Changing a nanobody against a bacterial Imm33 protein

The target was a bacterial immunity protein Imm33 domain-containing protein.

Target sequence: MFGFKNKKKYKIPGDKIRKLIDSNEGCIATDRITIDGCKVGFMYREVPSPSNPDSGWRFMSGDEDDDYMNNPENHSVYQVNTICNYDTEIIQFLDAPTGTAFIRDQTGKLVLDEDWESPED

Starting nanobody, numbered sequentially along the chain: EVQLVESGGGLVQPGRSLTLSCAASGFTISSNAMGWYRQAPGKQRELVAAILDEEPNYADSVKGRFTISRDNAKNSIYLQMNSLRPEDTALYYCAILKQIEDDDSDRLFALYWGQGTQVTVSS

Structure prediction before any mutation:
């Protein structure tokens, strides 16, 4: 009953998305990845809401400024599998527990961000 | 900065009515699904009403008693709560909602929450 239309033009059309992981869990990602085609530059896993659970994963390119991040139109909800199609390097980290974050370093490698703290809300 | 500010909560007797308001700033509500959640002490936060454009939906526990509406000119949503019961006592949150892309599921996900407004229904 709660279907809503989305008119964004994604970099990878839906019919080109391939199943890369054996999970249908949801996540949040910024348009920098899905519209602009950037790789994941920062990803973290928070505790999902019990009433609307998802994987807890949140993905961004890492170059979003505060105004970009604060605009809800720049974010959407996807299956985690969809984001894997934009950046297959994330797959190896998807089993990390909640409270974990990864950041792409200057060599282009995703590494554990040991200093990151999950938002309390 | 995106802000959702709820108001209109209070202490009321059973059977009475309240109208909650949620004023949004930093974004335009007309392009987003919006909703009301509530959380009673010791309970999980639950979706009670959602609206996109002119199309509302309600949890079974509030159908026929609660009405969600949207005023795009005031960038606000409302929750009219009639025939209030003690079990409606909760902190009520306004939220920005999204549906999961690439999924046939009707499930909604809240991206942002307000601070909440307390509704207490007691004699």
């Amino acid at each position: 009953m709660f279907g809503f239309k989305n008119k964004k033009k994604y970099k990878i059309p839906g019919d080109k998305i391939r199943k890369l992981i054996d999970s249908n869990e949801g996540c949040i990602a910024t348009d920098r990845i899905t519209i602009d085609g950037c790789k994941v530059g920062f990803m973290y896993r928070e505790v999902p809401s019990p009433s609307n659970p998802d994987s807890g994963w949140r993905f961004m390119s890492g170059d979003e400024d505060d105004d970009y991040m604060n605009n809800p139109e720049n974010h959407s909800v996807y299956q985690v599998n969809t984001i894997c199609n934009y950046d297959t390097e994330i797959i190896q980290f998807l089993d990390a527990p909640t409270g974990t974050a990864f950041i792409r370093d200057q060599t282009g490698k995703l590494v554990l961000d040991e200093d990151w703290e999950s938002p309390e809300d | 900065e995106v802000q959702l500010v709820e108001s209109g909560g209070g202490l009321v007797q059973p059977g009475r009515s309240l109208t909650l308001s949620c004023a949004a700033s930093g974004f335009t509500i007309s392009s987003n699904a919006m909703g009301w959640y509530r959380q009673a002490p010791g309970k999980q936060r639950e979706l009670v009403a959602a609206i996109l454009d002119e199309e509302p939906n309600y949890a079974d526990s509030v159908k026929g008693r609660f009405t969600i509406s949207r005023d795009n000119a005031k960038n606000s949503i409302y929750l009219q709560m009639n025939s209030l019961r003690p079990e409606d006592t909760a902190l009520y949150y306004c939220a920005i909602l999204k549906q999961i892309e690439d999924d046939d599921s009707d499930r909604l996900f809240a991206l942002y929450w307000g601070q909440g407004t307390q509704v207490t229904v007691s004699s």

All structures and effects on binding were predicted by computer, and none was measured.

The first mutant combined L52F in CDR2 with D102N in CDR3, and the predicted effect was negative. In the starting binder, L52 lay against target F4 and D102 hydrogen-bonded to target T82. The mutant could not be placed reliably on the target, so its contacts offered no explanation. The starting design remained the template.

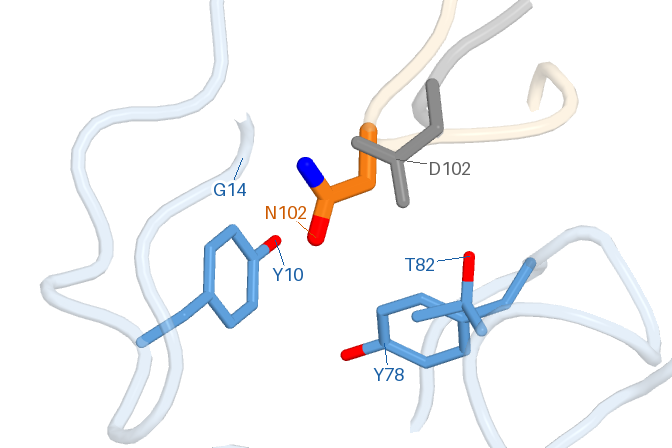
D102N laid onto the earlier pose near target Y10, Y78 and T82, with the old side chain gray, the new one orange and target residues blue. Here and below, any dashes link polar atoms that lie close in one sampled model; the discussion ignores those that don't recur across predictions.

D102Y alone had a positive predicted effect and became the template. Where the aspartate had bonded to target T82, the tyrosine nestled among target Y10, G14, I17, Y78 and T82, and hydrogen-bonded to Y86 and the I12 backbone. A ring tipped with a hydroxyl plausibly suited this mix of nonpolar surface and polar partners. Elsewhere, binder K98 gained a bond to the backbone of target H75.

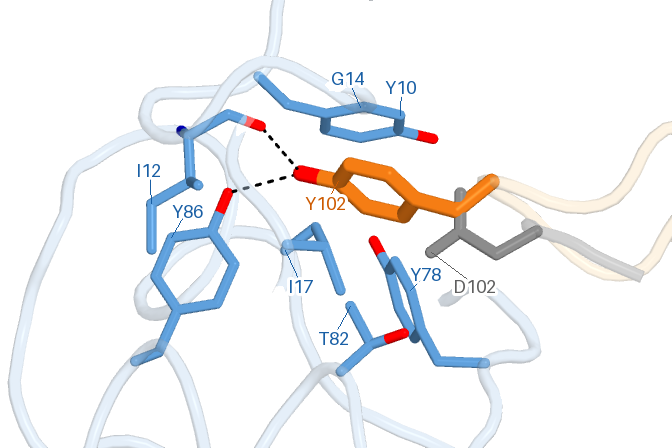
D102Y among target Y10, I12, I17, Y78, T82 and Y86.

For N32L, in CDR1, the predicted effect was positive. The asparagine had only grazed target P72 and E73, whereas leucine settled against both, probably because a nonpolar side chain better matched the proline ring. The change was kept.

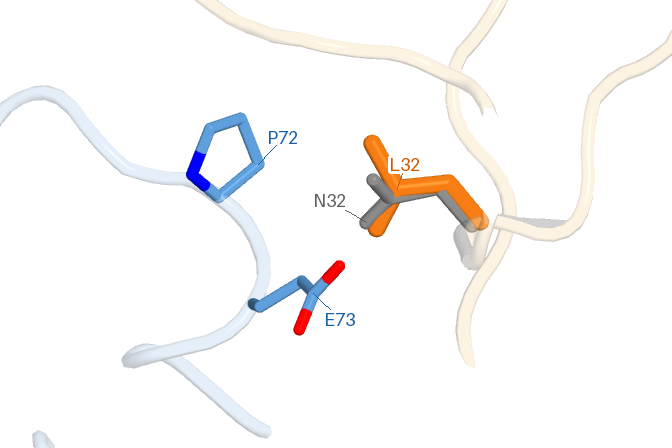
N32L beside target P72 and E73.

Pairing Y102D with F109W in CDR3 gave a strongly negative predicted effect. Aspartate traded the tyrosine's broad contacts for bonds to target T82 and the Q79 backbone. Tryptophan kept the phenylalanine's contacts with target N52 and V77 and added G26 and D54. Either the lost ring or the added bulk could have been responsible, and neither change was retained.

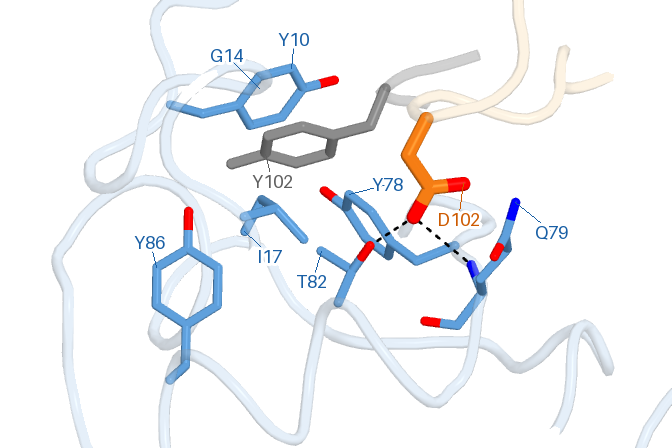
Y102D with target Y10, Y78, Q79 and T82.

I51Q in CDR2 with Y112F in CDR3 was about neutral in the prediction, leaving the template as it was. Binder position 51 made no lasting target contact with either side chain. Position 112 lost its contact with target P72, which suggested that this contact mattered little.

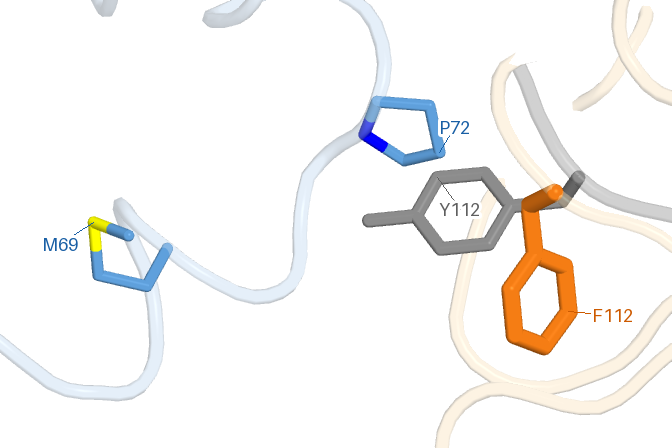
Y112F near target M69 and P72.

The next mutant carried G26I in CDR1 and K98S in CDR3; its predicted effect was strongly negative, and it was dropped. Despite lying near the like charge of target K8, binder K98 had bonded to the backbone of target P72 and H75 and leaned on V77. Serine held none of these contacts, and the binder adopted a different pose. Binder position 26 only brushed the target before and after, so losing the lysine was the likelier cause, though it was not tested alone.

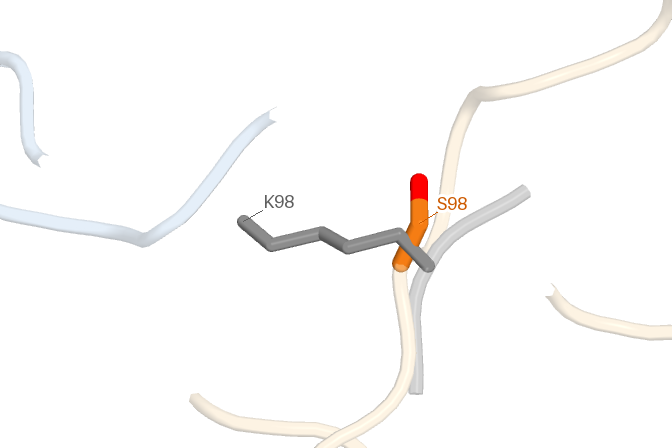
K98S, with the old binder laid onto the new pose.

Together, L52Y and I100F produced a positive predicted effect and entered the template. Tyrosine 52 kept the leucine's contact with target F4. In CDR3, isoleucine 100 had touched target V77, while phenylalanine spanned G26, V77 and Y78. Binder L97 also came against target F4. Wider coverage by the ring may have helped, but the credit could not be divided.

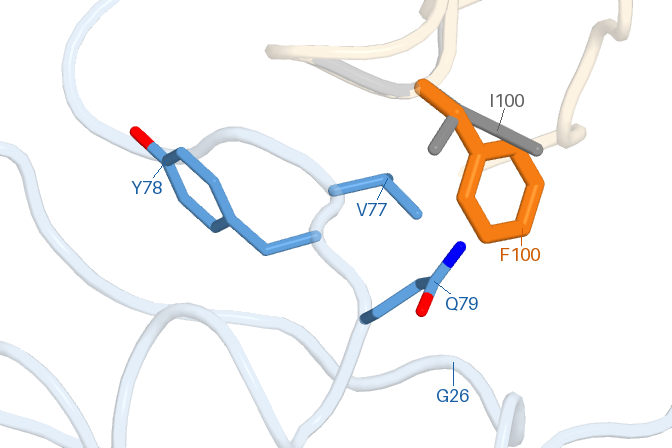
I100F beside target G26, V77 and Y78.

With L97I and Y112H, both in CDR3, the predicted effect was positive, and both were carried forward. Isoleucine stayed against target F4, and histidine gave up the tyrosine's contact with target P72, so the direct contacts did not explain the gain. It may have come from small adjustments elsewhere, as binder A50 met target F4 and binder R107 bonded to the backbone of target N24.

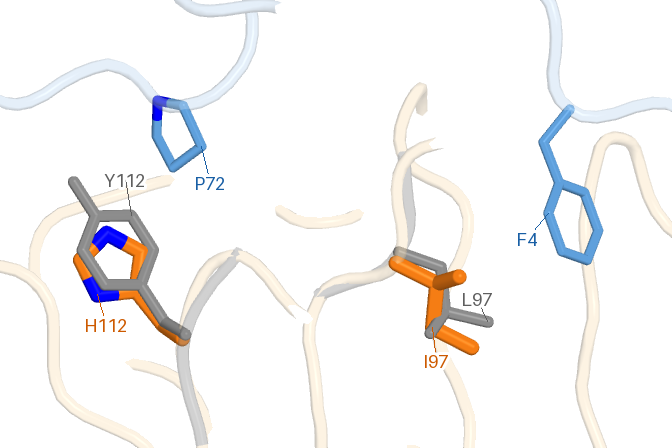
L97I and Y112H with target F4 and P72.

Q99Y plus Y102V, in CDR3, had a strongly negative predicted effect and was set aside. Tyrosine 99 still touched target K5 but lost the glutamine's contact and backbone bond with target F4. Valine 102 reached target Y10, G14 and T82, but no longer I17 or Y78, and made no hydrogen bonds. Either loss could have contributed.

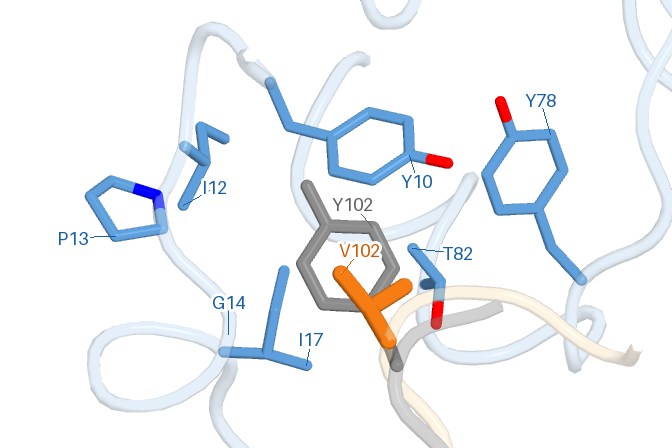
Y102V among target Y10, G14, I17, Y78 and T82.

On its own, Q99V made little predicted difference and was not adopted. Valine stayed against target F4 without the backbone bond or the contact with target K5. That bond therefore seemed dispensable, pointing to the bulk of tyrosine 99 or to valine 102 as the problem in the preceding mutant.

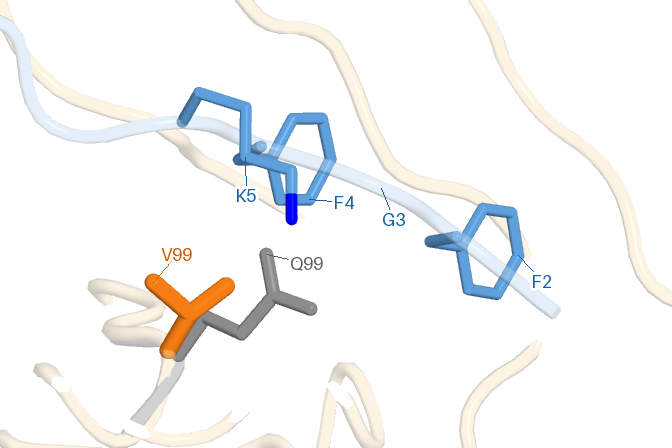
Q99V alongside target F2, G3, F4 and K5.

When L32Y was combined with the CDR3 change L111F, the predicted effect was strongly negative, and the template stood. Tyrosine 32 kept target P72 and E73 and added bonds to N71 and the E73 backbone, but binder S31 lost its own bond to target E73. Phenylalanine 111 kept target I28 while exchanging P72 for H75 and V77. The larger rings may have disturbed the fit around the proline despite the new bonds.

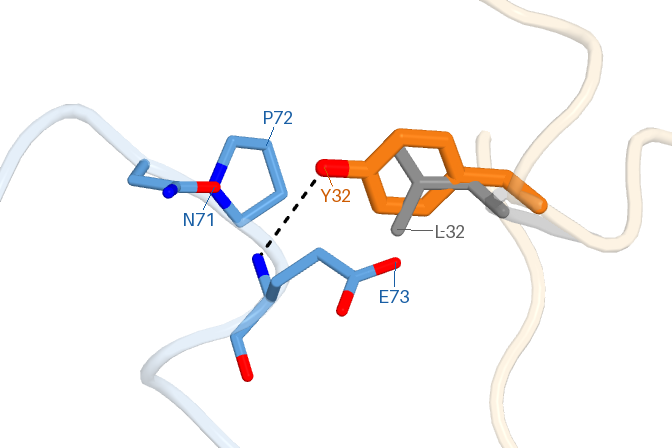
L32Y beside target N71, P72 and E73.

Y102D, now made alone, was roughly neutral in the prediction, and the template kept its tyrosine. Aspartate gave up much of the ring's reach but touched target Y78 and bonded to T82 and the Q79 backbone. Binder Q99 and E101 gained contacts near the target's N terminus, perhaps compensating. The tyrosine's earlier advantage thus seemed to depend on its surroundings. This also cast suspicion on F109W in the earlier pair, although that template differed.

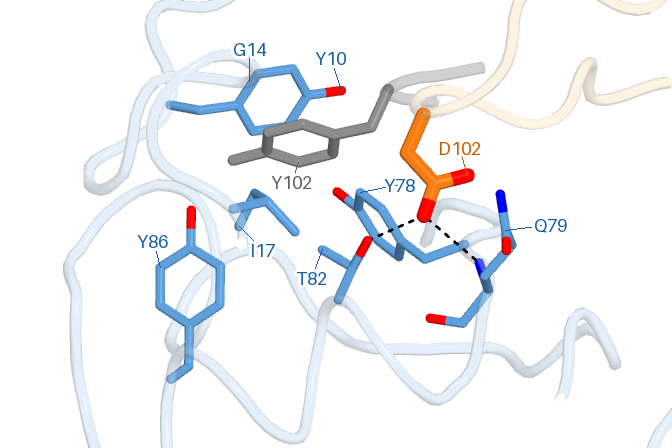
Y102D near target Y78, Q79, T82 and Y86.

I96V with Y102I, both in CDR3, brought a strongly negative predicted effect and was rejected. The shorter valine 96 nearly lost touch with target P72. Isoleucine 102 retained target Y10, Y78 and T82 but lacked the hydrogen bonds that either tyrosine or aspartate could make. Both changes were plausible causes.

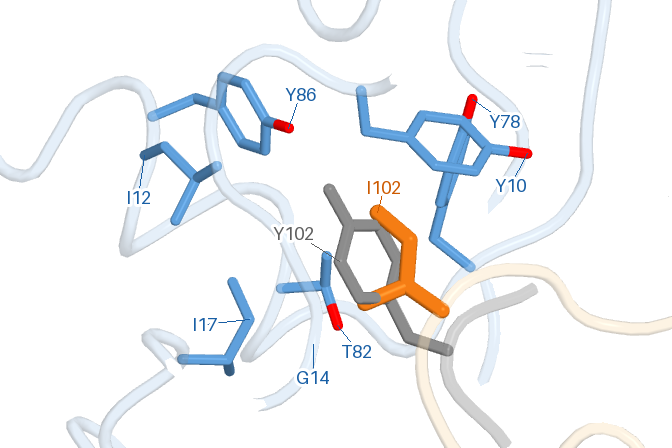
Y102I among target Y10, Y78, T82 and Y86.

For Y102N with L111K, the predicted effect was strongly negative, so neither was kept. Asparagine preserved the bonds to target Y86 and the I12 backbone. Lysine, however, left the leucine's place against target I28 and P72 and only skimmed S51 and N52. The pose shifted, and binder V2, F27 and S31 lost their contacts with target P72 or E73. A charge was probably ill suited to the leucine's nonpolar site.

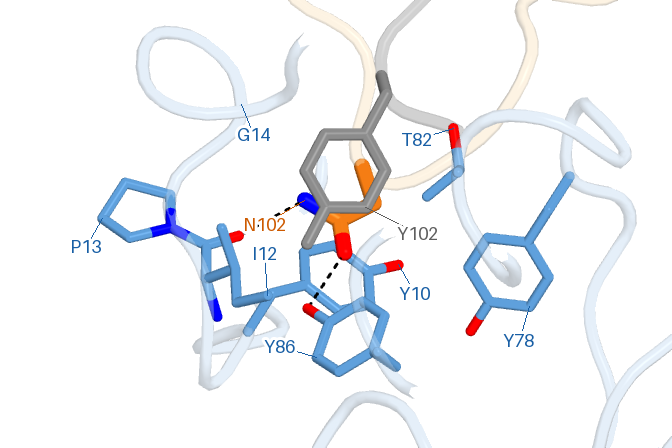
Y102N with target Y10, I12, Y78, T82 and Y86.

F100I and L111V together had a strongly negative predicted effect and were discarded. Isoleucine 100 kept target V77 and Y78 but exchanged G26 for Q79. Valine 111 lost target P72 and scarcely reached I28, while binder A50 and I97 parted from target F4. The smaller side chains may have loosened the fit of CDR3.

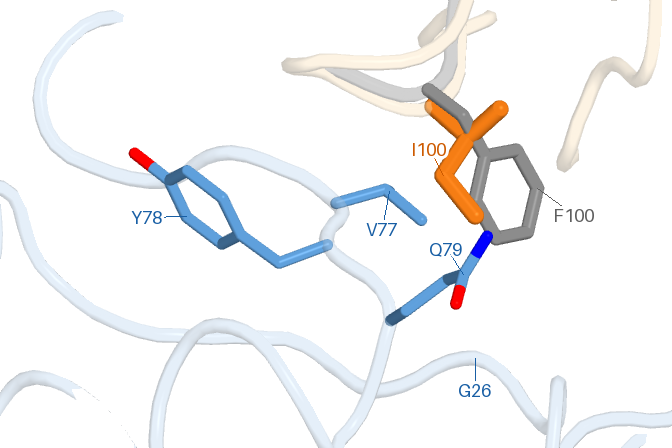
F100I near target G26, V77, Y78 and Q79.

The best design overall was the template carrying N32L, L52Y, L97I, I100F, D102Y and Y112H. Relative to the start, the predicted effect was strongly positive, and the interface was modelled with confidence.

Final sequence: EVQLVESGGGLVQPGRSLTLSCAASGFTISSLAMGWYRQAPGKQRELVAAIYDEEPNYADSVKGRFTISRDNAKNSIYLQMNSLRPEDTALYYCAIIKQFEYDDSDRLFALHWGQGTQVTVSS

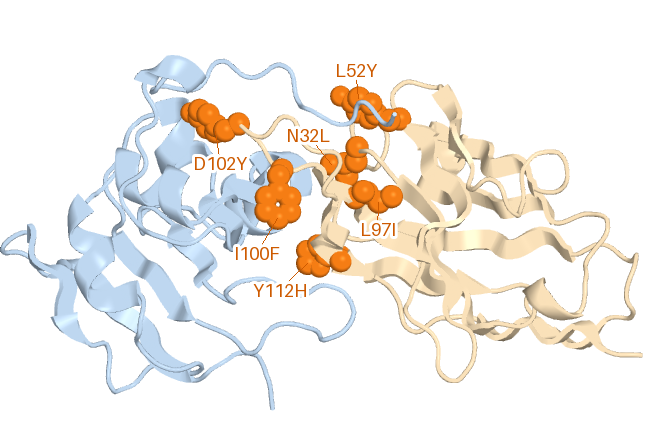
The final complex, with the target pale blue, the binder pale orange and side chains that differ from the start as orange spheres.

The predictions favored an interface carried mainly by CDR3. Around target P72, they favored medium-sized nonpolar side chains at binder positions 32, 96 and 111, with binder K98 reaching the target backbone. Target V77 and its neighbors were covered by binder F100 and F109, and target F4 by binder Y52 and I97, while the unchanged binder E101 bonded to target N6, Y10 and V77. Binder position 102 fared best with tyrosine, though aspartate matched it in the later template, and positions 51 and 112 appeared tolerant. The predictions argued against shortening binder positions 96 or 98, enlarging 109, placing tyrosine at 32 or 99, putting valine or isoleucine at 102, or making 111 smaller, aromatic or charged. Each of those warnings came from paired changes and so remained an inference.